Q: The target is a YCII-related domain-containing protein from Corynebacterium.

Target sequence: MKYFAVHYQYADESPEIVALRPVHREWLAALGAADQLVGSGPYTDGQGGALIIIRLPETATVSDAEELMDEDPFSREKALEGRSIREWNPVLNVFRSPDEDLN

Starting nanobody, numbered sequentially: QVQLVESGGGSVQAGGSLRLSCAASGSTLSNLSVGWYRQAPGKQRELVAAISALGFTIYADFVKGRFTISRDNAKNTVYLQMNSLKPEDTAVYYCKAVDYDDDDFFNAKEYWGQGTQVTVSS

A model of the two together, with the target as the first chain:
């Protein structure tokens, strides 16, 4: 698997982002059902923006990640002030469901 | 508790078609994302297609327009229409439903079906 860190730039109180967030989360749910979403969430420091970690097949490139993220409603509706995508290596990976095996 | 049952598998000649169904009991699929996966003998399980509650779809590259995922919420069922089948498509096909909490993606619950066999003869 190849991992990518996706950084979104948008204002903390952007009306466009707030209005689109439900449909953006529905799109992320499709990525999740495809095992392509590792994690997603807004920055909480008041400056806006979000981090999304995705995973794609071993042969994927940054261009493949950019094509995928172009389908995000935030990108389609041009609500983002910026986006950057970098290949990422999870040397220490602790992201998992903390209660998945607890029943 | 969501229980998933796949159906529609079977044997078909190359070039043929099958439609797989993933039906839920114990809860509704209408608010869940659903993915289809397959596993051939000696291979890892791999994504085929996924669909969100609102109908956003993702397809694996090998699908190349041959398969279509869809949902019918009135029948509480998600379908995988498989056309132009090849011997390489021979596998056990599984559906997965995922329940994402809006506030906590780390606690998403996953439900798997038991699988349905698809065999494509050359």
């Amino acid at each position: 698997m190849k991992y990518f860190a996706v950084h979104y730039q948008y204002a903390d109180e952007s009306p466009e982002i707030v209005a689109l967030r439900p449909v953006h989360r529905e799109w992320l749910a499709a990525l999740g059902a495809a095992d392509q979403l590792v994690g997603s969430g807004p920055y909480t420091d008041g400056q806006g923006g979000a981090l999304i970690i995705i995973r794609l097949p071993e042969t994927a490139t940054v261009s493949d990640a950019e094509e995928l993220m172009d389908e995000d409603p935030f990108s389609r509706e041009k609500a983002l002030e910026g986006r950057s995508i970098r290949e990422w290596n999870p040397v220490l990976n602790v992201f998992r469901s903390p209660d998945e095996d607890l029943n | 508790q969501v229980q998933l049952v796949e159906s529609g598998g079977g044997s078909v000649q190359a070039g043929g078609s099958l439609r797989l169904s993933c039906a839920a009991s114990g809860s509704t699929l209408s608010n869940l994302s659903v993915g289809w996966y397959r596993q051939a003998p000696g291979k890892q399980r791999e994504l085929v297609a996924a669909i969100s509650a609102l109908g956003f779809t993702i397809y694996a590259d090998f699908v190349k327009g041959r398969f279509t995922i869809s949902r019918d919420n009135a029948k509480n069922t998600v379908y995988l229409q498989m056309n132009s089948l090849k011997p390489e498509d021979t596998a056990v096909y599984y559906c997965k439903a995922v329940d994402y909490d809006d506030d906590d993606f780390f606690n998403a619950k996953e439900y798997w079906g038991q699988g349905t066999q698809v065999t494509v003869s050359s």

A: None of these binders has been made or tested; structures and binding effects alike are predictions.

Q: Does Ser52Asn, in the binder's CDR2, gain or lose affinity?

A: It is predicted to lose a great deal. Ser52 rests against target Ala30, whereas the variant has no reliable docking arrangement. The larger amide may not fit so close to the target helix.

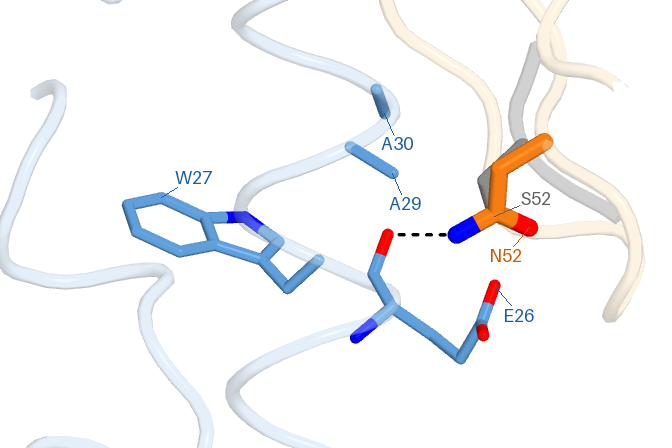
Ser52Asn near target Glu26 and Ala30, with the old side chain gray, the new one orange and target residues blue. Here and below, any dashes link polar atoms that lie close in one sampled model; some don't hold up in repeat predictions, and the text doesn't count them.

Q: Would Val34Met, in CDR1, make a stronger or weaker binder?

A: Neither; predicted binding is comparable. Both side chains only graze target Ala33. A salt bridge appears elsewhere, between binder Asp103 and target Arg25, without evident benefit, and the parent sequence keeps valine.

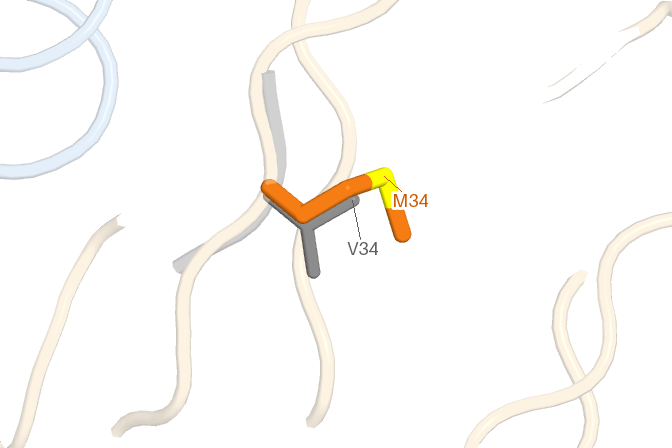
Val34Met, with no target residue close enough to be drawn.

Q: Would Lys96Thr, in CDR3, compromise the binder's hold?

A: Yes, severely, the prediction suggests. Lys96 forms a salt bridge with target Asp35, and with threonine no convincing complex emerges. A short, neutral side chain cannot replace that charge pairing, which probably explains the loss.

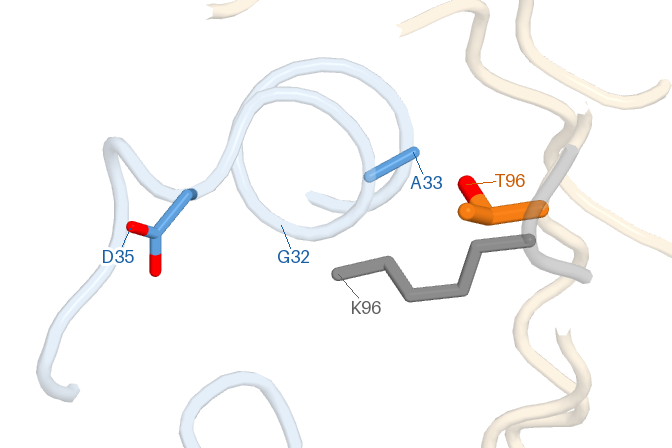
Lys96Thr near target Gly32, Ala33 and Asp35.

Q: Does Ser33Ala, in CDR1, weaken or strengthen the grip?

A: It strengthens the modelled grip and joins the parent sequence. Serine touches target Ala29 and hydrogen-bonds to its backbone; alanine keeps only the nonpolar contact. That bond may not repay the cost of taking a hydroxyl out of water.

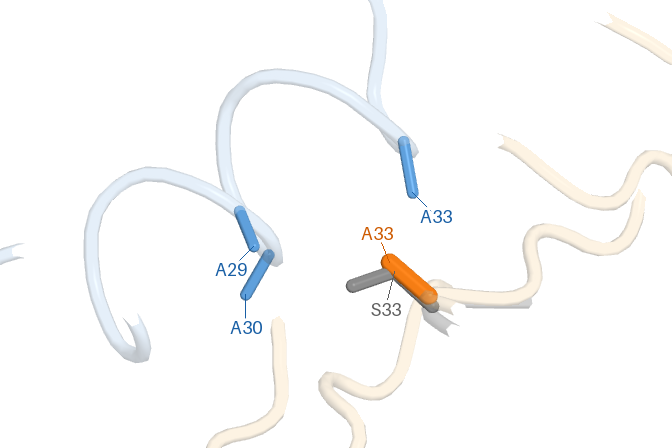
Ser33Ala beside target Ala29, Ala30 and Ala33.

Q: What does Phe56Met, in CDR2, do to affinity?

A: It reduces predicted affinity. Both residues lie against target Val23, Glu26, Trp27 and Pro73, so the contacts alone don't explain it. A rigid, flat ring may cover this largely hydrophobic patch better than a flexible chain.

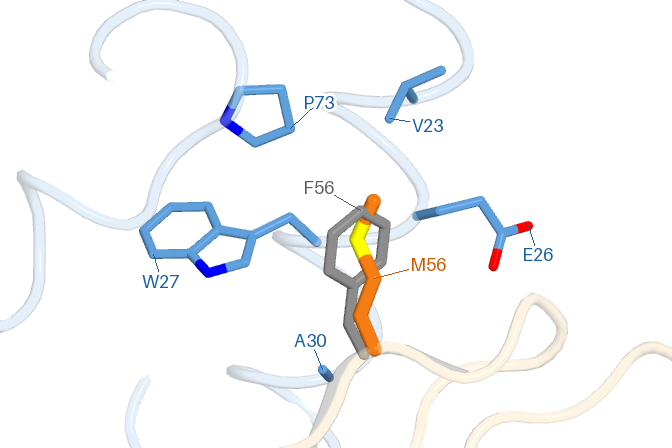
Phe56Met among target Val23, Glu26, Trp27 and Pro73.

Q: Is affinity gained or lost with Leu54Lys, in CDR2?

A: Neither; computed affinity is about conserved, and leucine stays. Both residues lean on target Glu26 and hydrogen-bond to it through their backbone, and lysine adds no salt bridge. Elsewhere, binder Ser52 gains a hydrogen bond to Glu26, while binder Tyr37 stops packing against target Asp35.

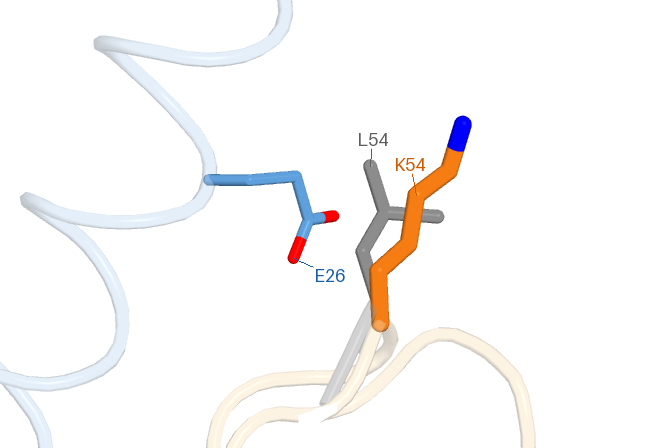
Leu54Lys beside target Glu26.

Q: Is the binder stronger or weaker with Ser52Phe + Lys96His?

A: Much weaker, by prediction, with no dependable placement on the target. Phenylalanine may crowd target Ala30, where serine fits, and mostly uncharged histidine is a poor substitute for lysine against target Ala33 and Asp35. Either mutation could be responsible.

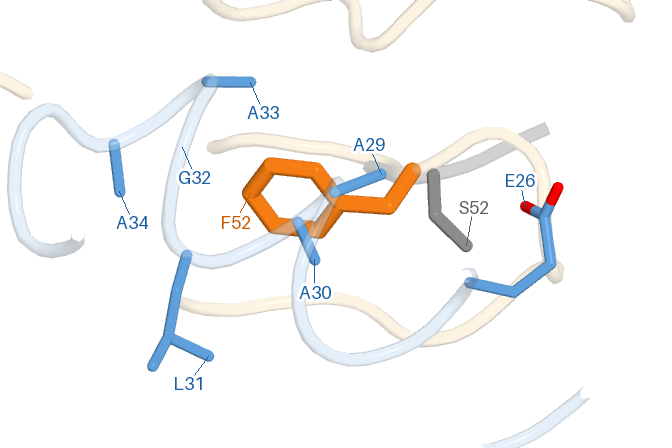
Ser52Phe, with the variant overlaid on the earlier design's pose, near target Glu26, Ala30 and Ala33.

Q: Would Ala50Phe + Phe56Tyr, both in CDR2, compromise the hold?

A: Yes, the expected loss is large, and the docking becomes uncertain. Binder Ala50 nestles against target Ala33 and Ala34, where a ring may not fit. Tyrosine also brings a hydroxyl to the patch around target Trp27, and this step cannot separate the two effects.

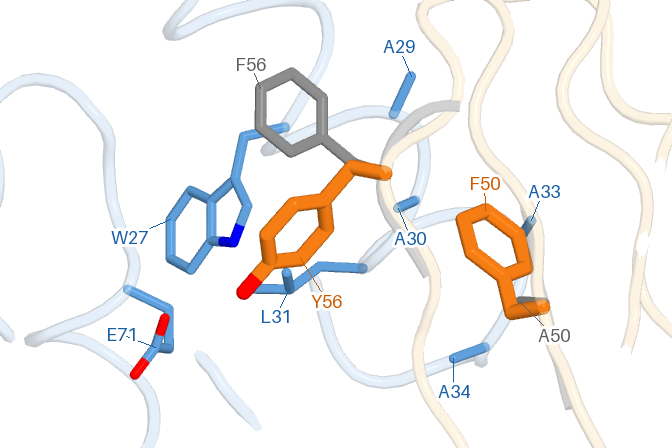
Ala50Phe + Phe56Tyr, with the variant overlaid on the earlier design's pose, near target Trp27, Ala33 and Ala34.

Q: Does Phe106Gly, in CDR3, weaken or strengthen the grip?

A: Neither; the predicted grip is essentially unchanged. Phe106 touches target Phe95, while glycine makes no lasting contact, and binder Tyr37 loses its packing against target Asp35. The ring seems dispensable, though the parent sequence retains it.

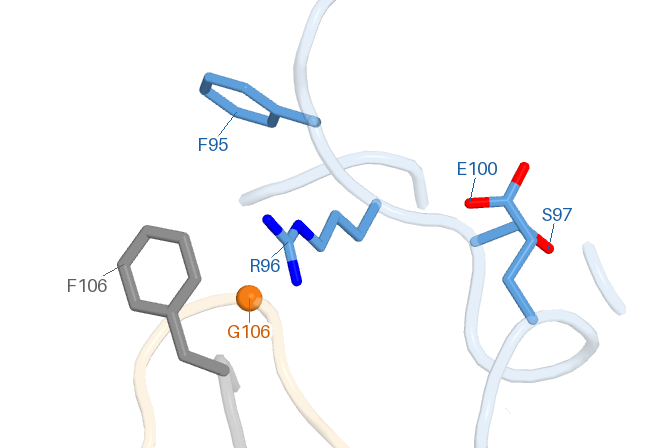
Phe106Gly near target Phe95 and Arg96.

Q: How does Gly35Asp + Leu54Ile affect affinity?

A: It sharply reduces computed affinity, leaving no credible bound arrangement. Binder Gly35, in CDR1, just brushes target Ala33, so aspartate may bring bulk and charge into a tight space. Isoleucine could also disturb how Leu54 meets target Glu26; their shares are unresolved.

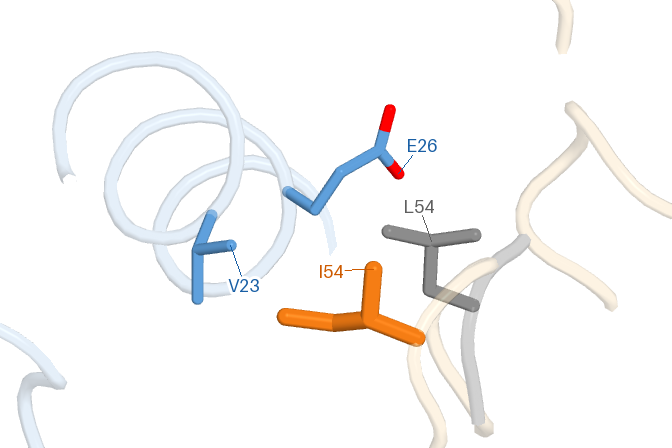
Leu54Ile near target Val23 and Glu26.

Q: Does Phe56Tyr + Phe106Tyr gain or lose affinity?

A: It loses predicted affinity. Tyr56 keeps target Glu26, Trp27 and Pro73 but lets go of Val23, and Tyr106 only skims target Phe95, although binder Ser52 gains a hydrogen bond to Glu26. Since position 106 tolerates even glycine, Tyr56 is the likelier cause, though it is not isolated.

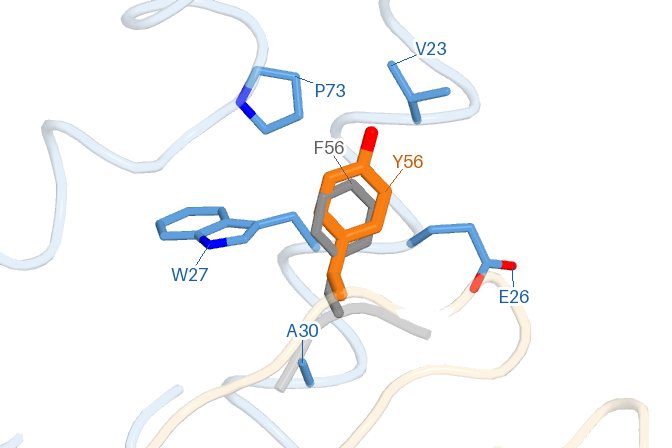
Phe56Tyr among target Val23, Glu26, Trp27 and Pro73.

Q: Would Asp101Ser + Phe105Trp, both in CDR3, give a stronger or weaker binder?

A: A much stronger one, as modelled, and both enter the parent sequence. Where Phe105 meets only target Leu37, tryptophan also reaches Leu28 and Ala29. Binder Lys96 gains a hydrogen bond to the backbone of target Ala33, while neither residue at 101 makes steady contact. The larger ring plausibly covers more hydrophobic surface, but removing the negative charge could also contribute.

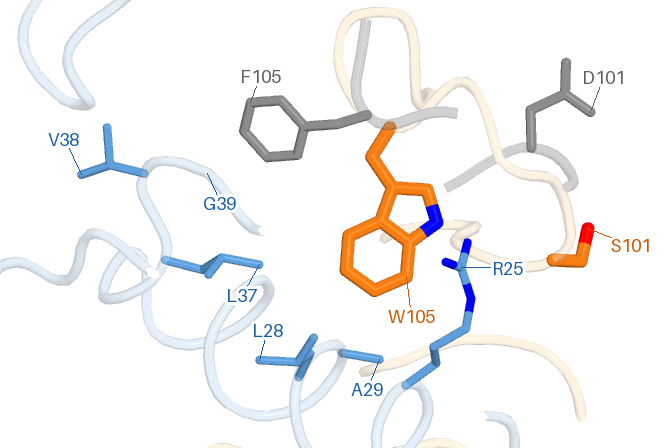
Asp101Ser + Phe105Trp near target Arg25, Leu28, Ala29 and Leu37.

Q: Is Ile58Lys, in CDR2, likely to compromise the hold?

A: Yes, greatly, according to the prediction. Lysine meets target Ala30, Leu31 and Ala34 as isoleucine does, but a charge is probably costly on that nonpolar surface. Binder Lys96 also loses its hydrogen bond to target Ala33. A new backbone hydrogen bond from binder Ala53 to target Glu26 does not compensate, nor does relief from the like-charge pairing of binder Asp61 and target Asp64.

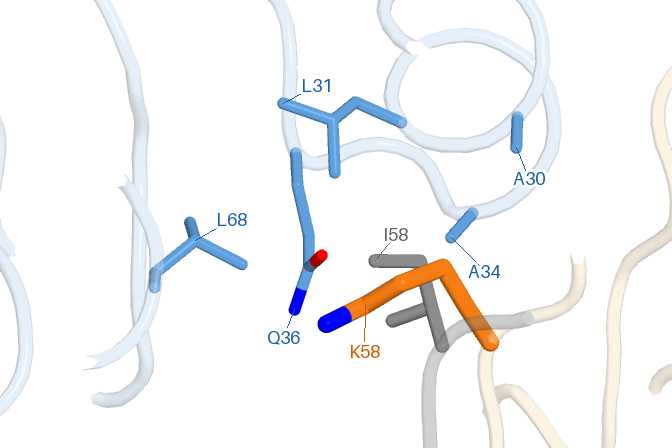
Ile58Lys against target Ala30, Leu31 and Ala34.

Q: Does Phe56Ile weaken or strengthen the grip?

A: It weakens the computed grip. Isoleucine retains target Glu26 and Trp27 but not Val23 or Pro73, and binder Ile58 slips off target Ala34. Hydrophobicity alone seems insufficient here without phenylalanine's shape and reach.

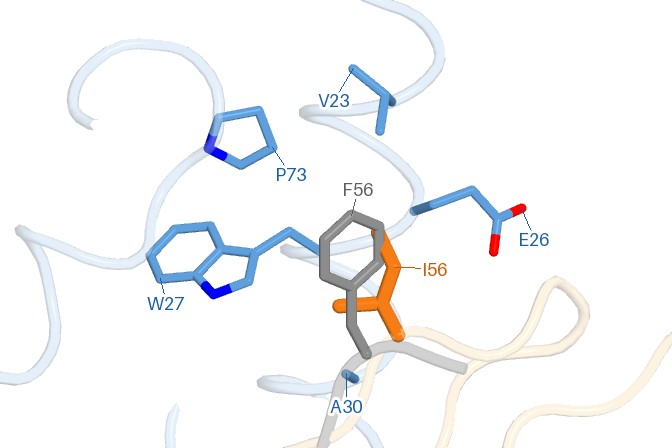
Phe56Ile near target Val23, Glu26, Trp27 and Pro73.

Q: What does Leu54Val + Tyr100Leu do to affinity?

A: It lowers expected affinity. Val54 still touches target Glu26 but lacks leucine's backbone hydrogen bond to it. In CDR3, Leu100 still lies against target Ala29 and Gly32, but loses tyrosine's hydrogen bond to the Gly32 backbone. Either loss could matter.

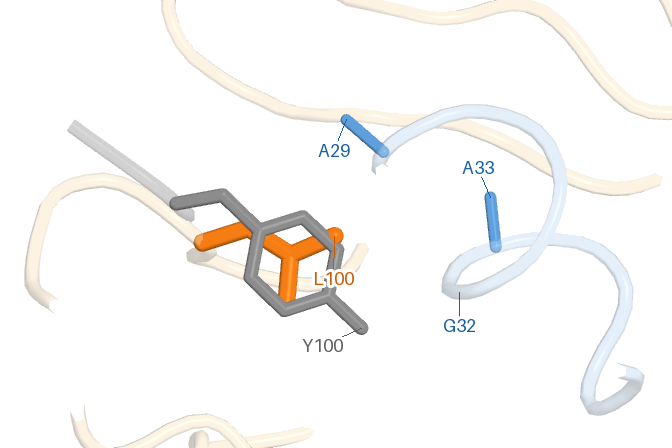
Tyr100Leu beside target Ala29, Gly32 and Ala33.

Q: Does the Ser52Met variant gain or lose affinity?

A: It is predicted to lose heavily. In the parent sequence, Ser52 hydrogen-bonds to target Glu26 and touches Ala30; with methionine, no trustworthy complex results. Polar and nonpolar replacements both fare badly here, suggesting that size is the constraint.

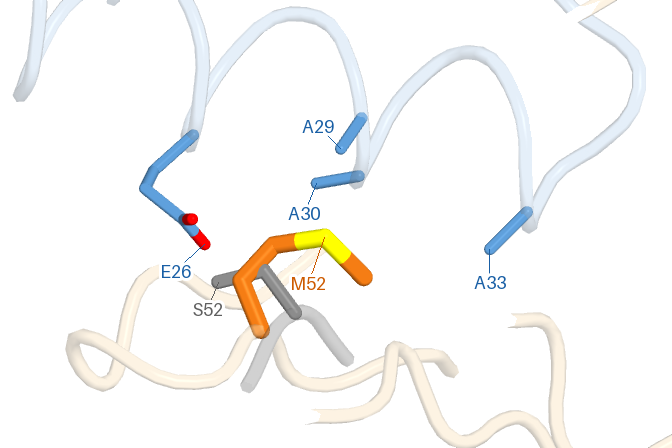
Ser52Met near target Glu26, Ala29, Ala30 and Ala33.

Q: Does Gly35Asn make a stronger or weaker binder?

A: A far weaker one in the prediction, with no settled binding position. Glycine has only slight contact with target Ala33, yet even a neutral replacement is costly. As with aspartate, the side chain may crowd the interface or disturb the nanobody's fold.

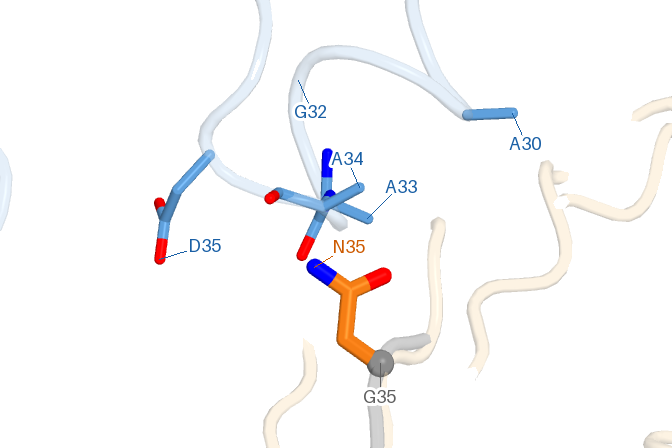
Gly35Asn, with the variant overlaid on the earlier design's pose, near target Ala33, Ala34 and Asp35.

Q: Which design is best overall?

A: The one carrying Ser33Ala + Asp101Ser + Phe105Trp. It is predicted to bind far better than the starting nanobody, with a confidently modelled interface.

Final sequence: QVQLVESGGGSVQAGGSLRLSCAASGSTLSNLAVGWYRQAPGKQRELVAAISALGFTIYADFVKGRFTISRDNAKNTVYLQMNSLKPEDTAVYYCKAVDYSDDDWFNAKEYWGQGTQVTVSS

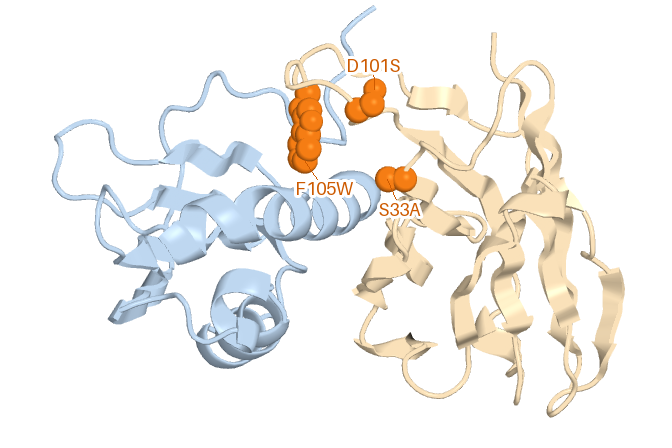
The whole final complex, with the target pale blue, the binder pale orange and side chains that differ from the start as orange spheres.

Q: What does this target want from a binder?

A: The predictions favor a close fit along the target's alanine-rich helix and the following loop, from Val23 to Leu37. Small binder residues suit the closest approach: alanine at 33, glycine at 35, serine at 52 and probably alanine at 50.

Larger hydrophobic side chains are favored around them: Phe56 at target Val23, Trp27 and Pro73; Ile58 at target Ala30, Leu31 and Ala34; and Trp105, introduced together with Ser101, at target Leu28, Ala29 and Leu37.

Binder Lys96 appears essential opposite target Asp35. Binder Tyr37 and Tyr100 hydrogen-bond to the target backbone, and the backbone at binder position 54 bonds to target Glu26, though their individual worth is unresolved. Binder positions 34 and 106 seem more forgiving.

The predictions argue against adding bulk at binder positions 35 and 52, and probably 50, placing lysine at 58, replacing Phe56, or removing the positive charge at 96.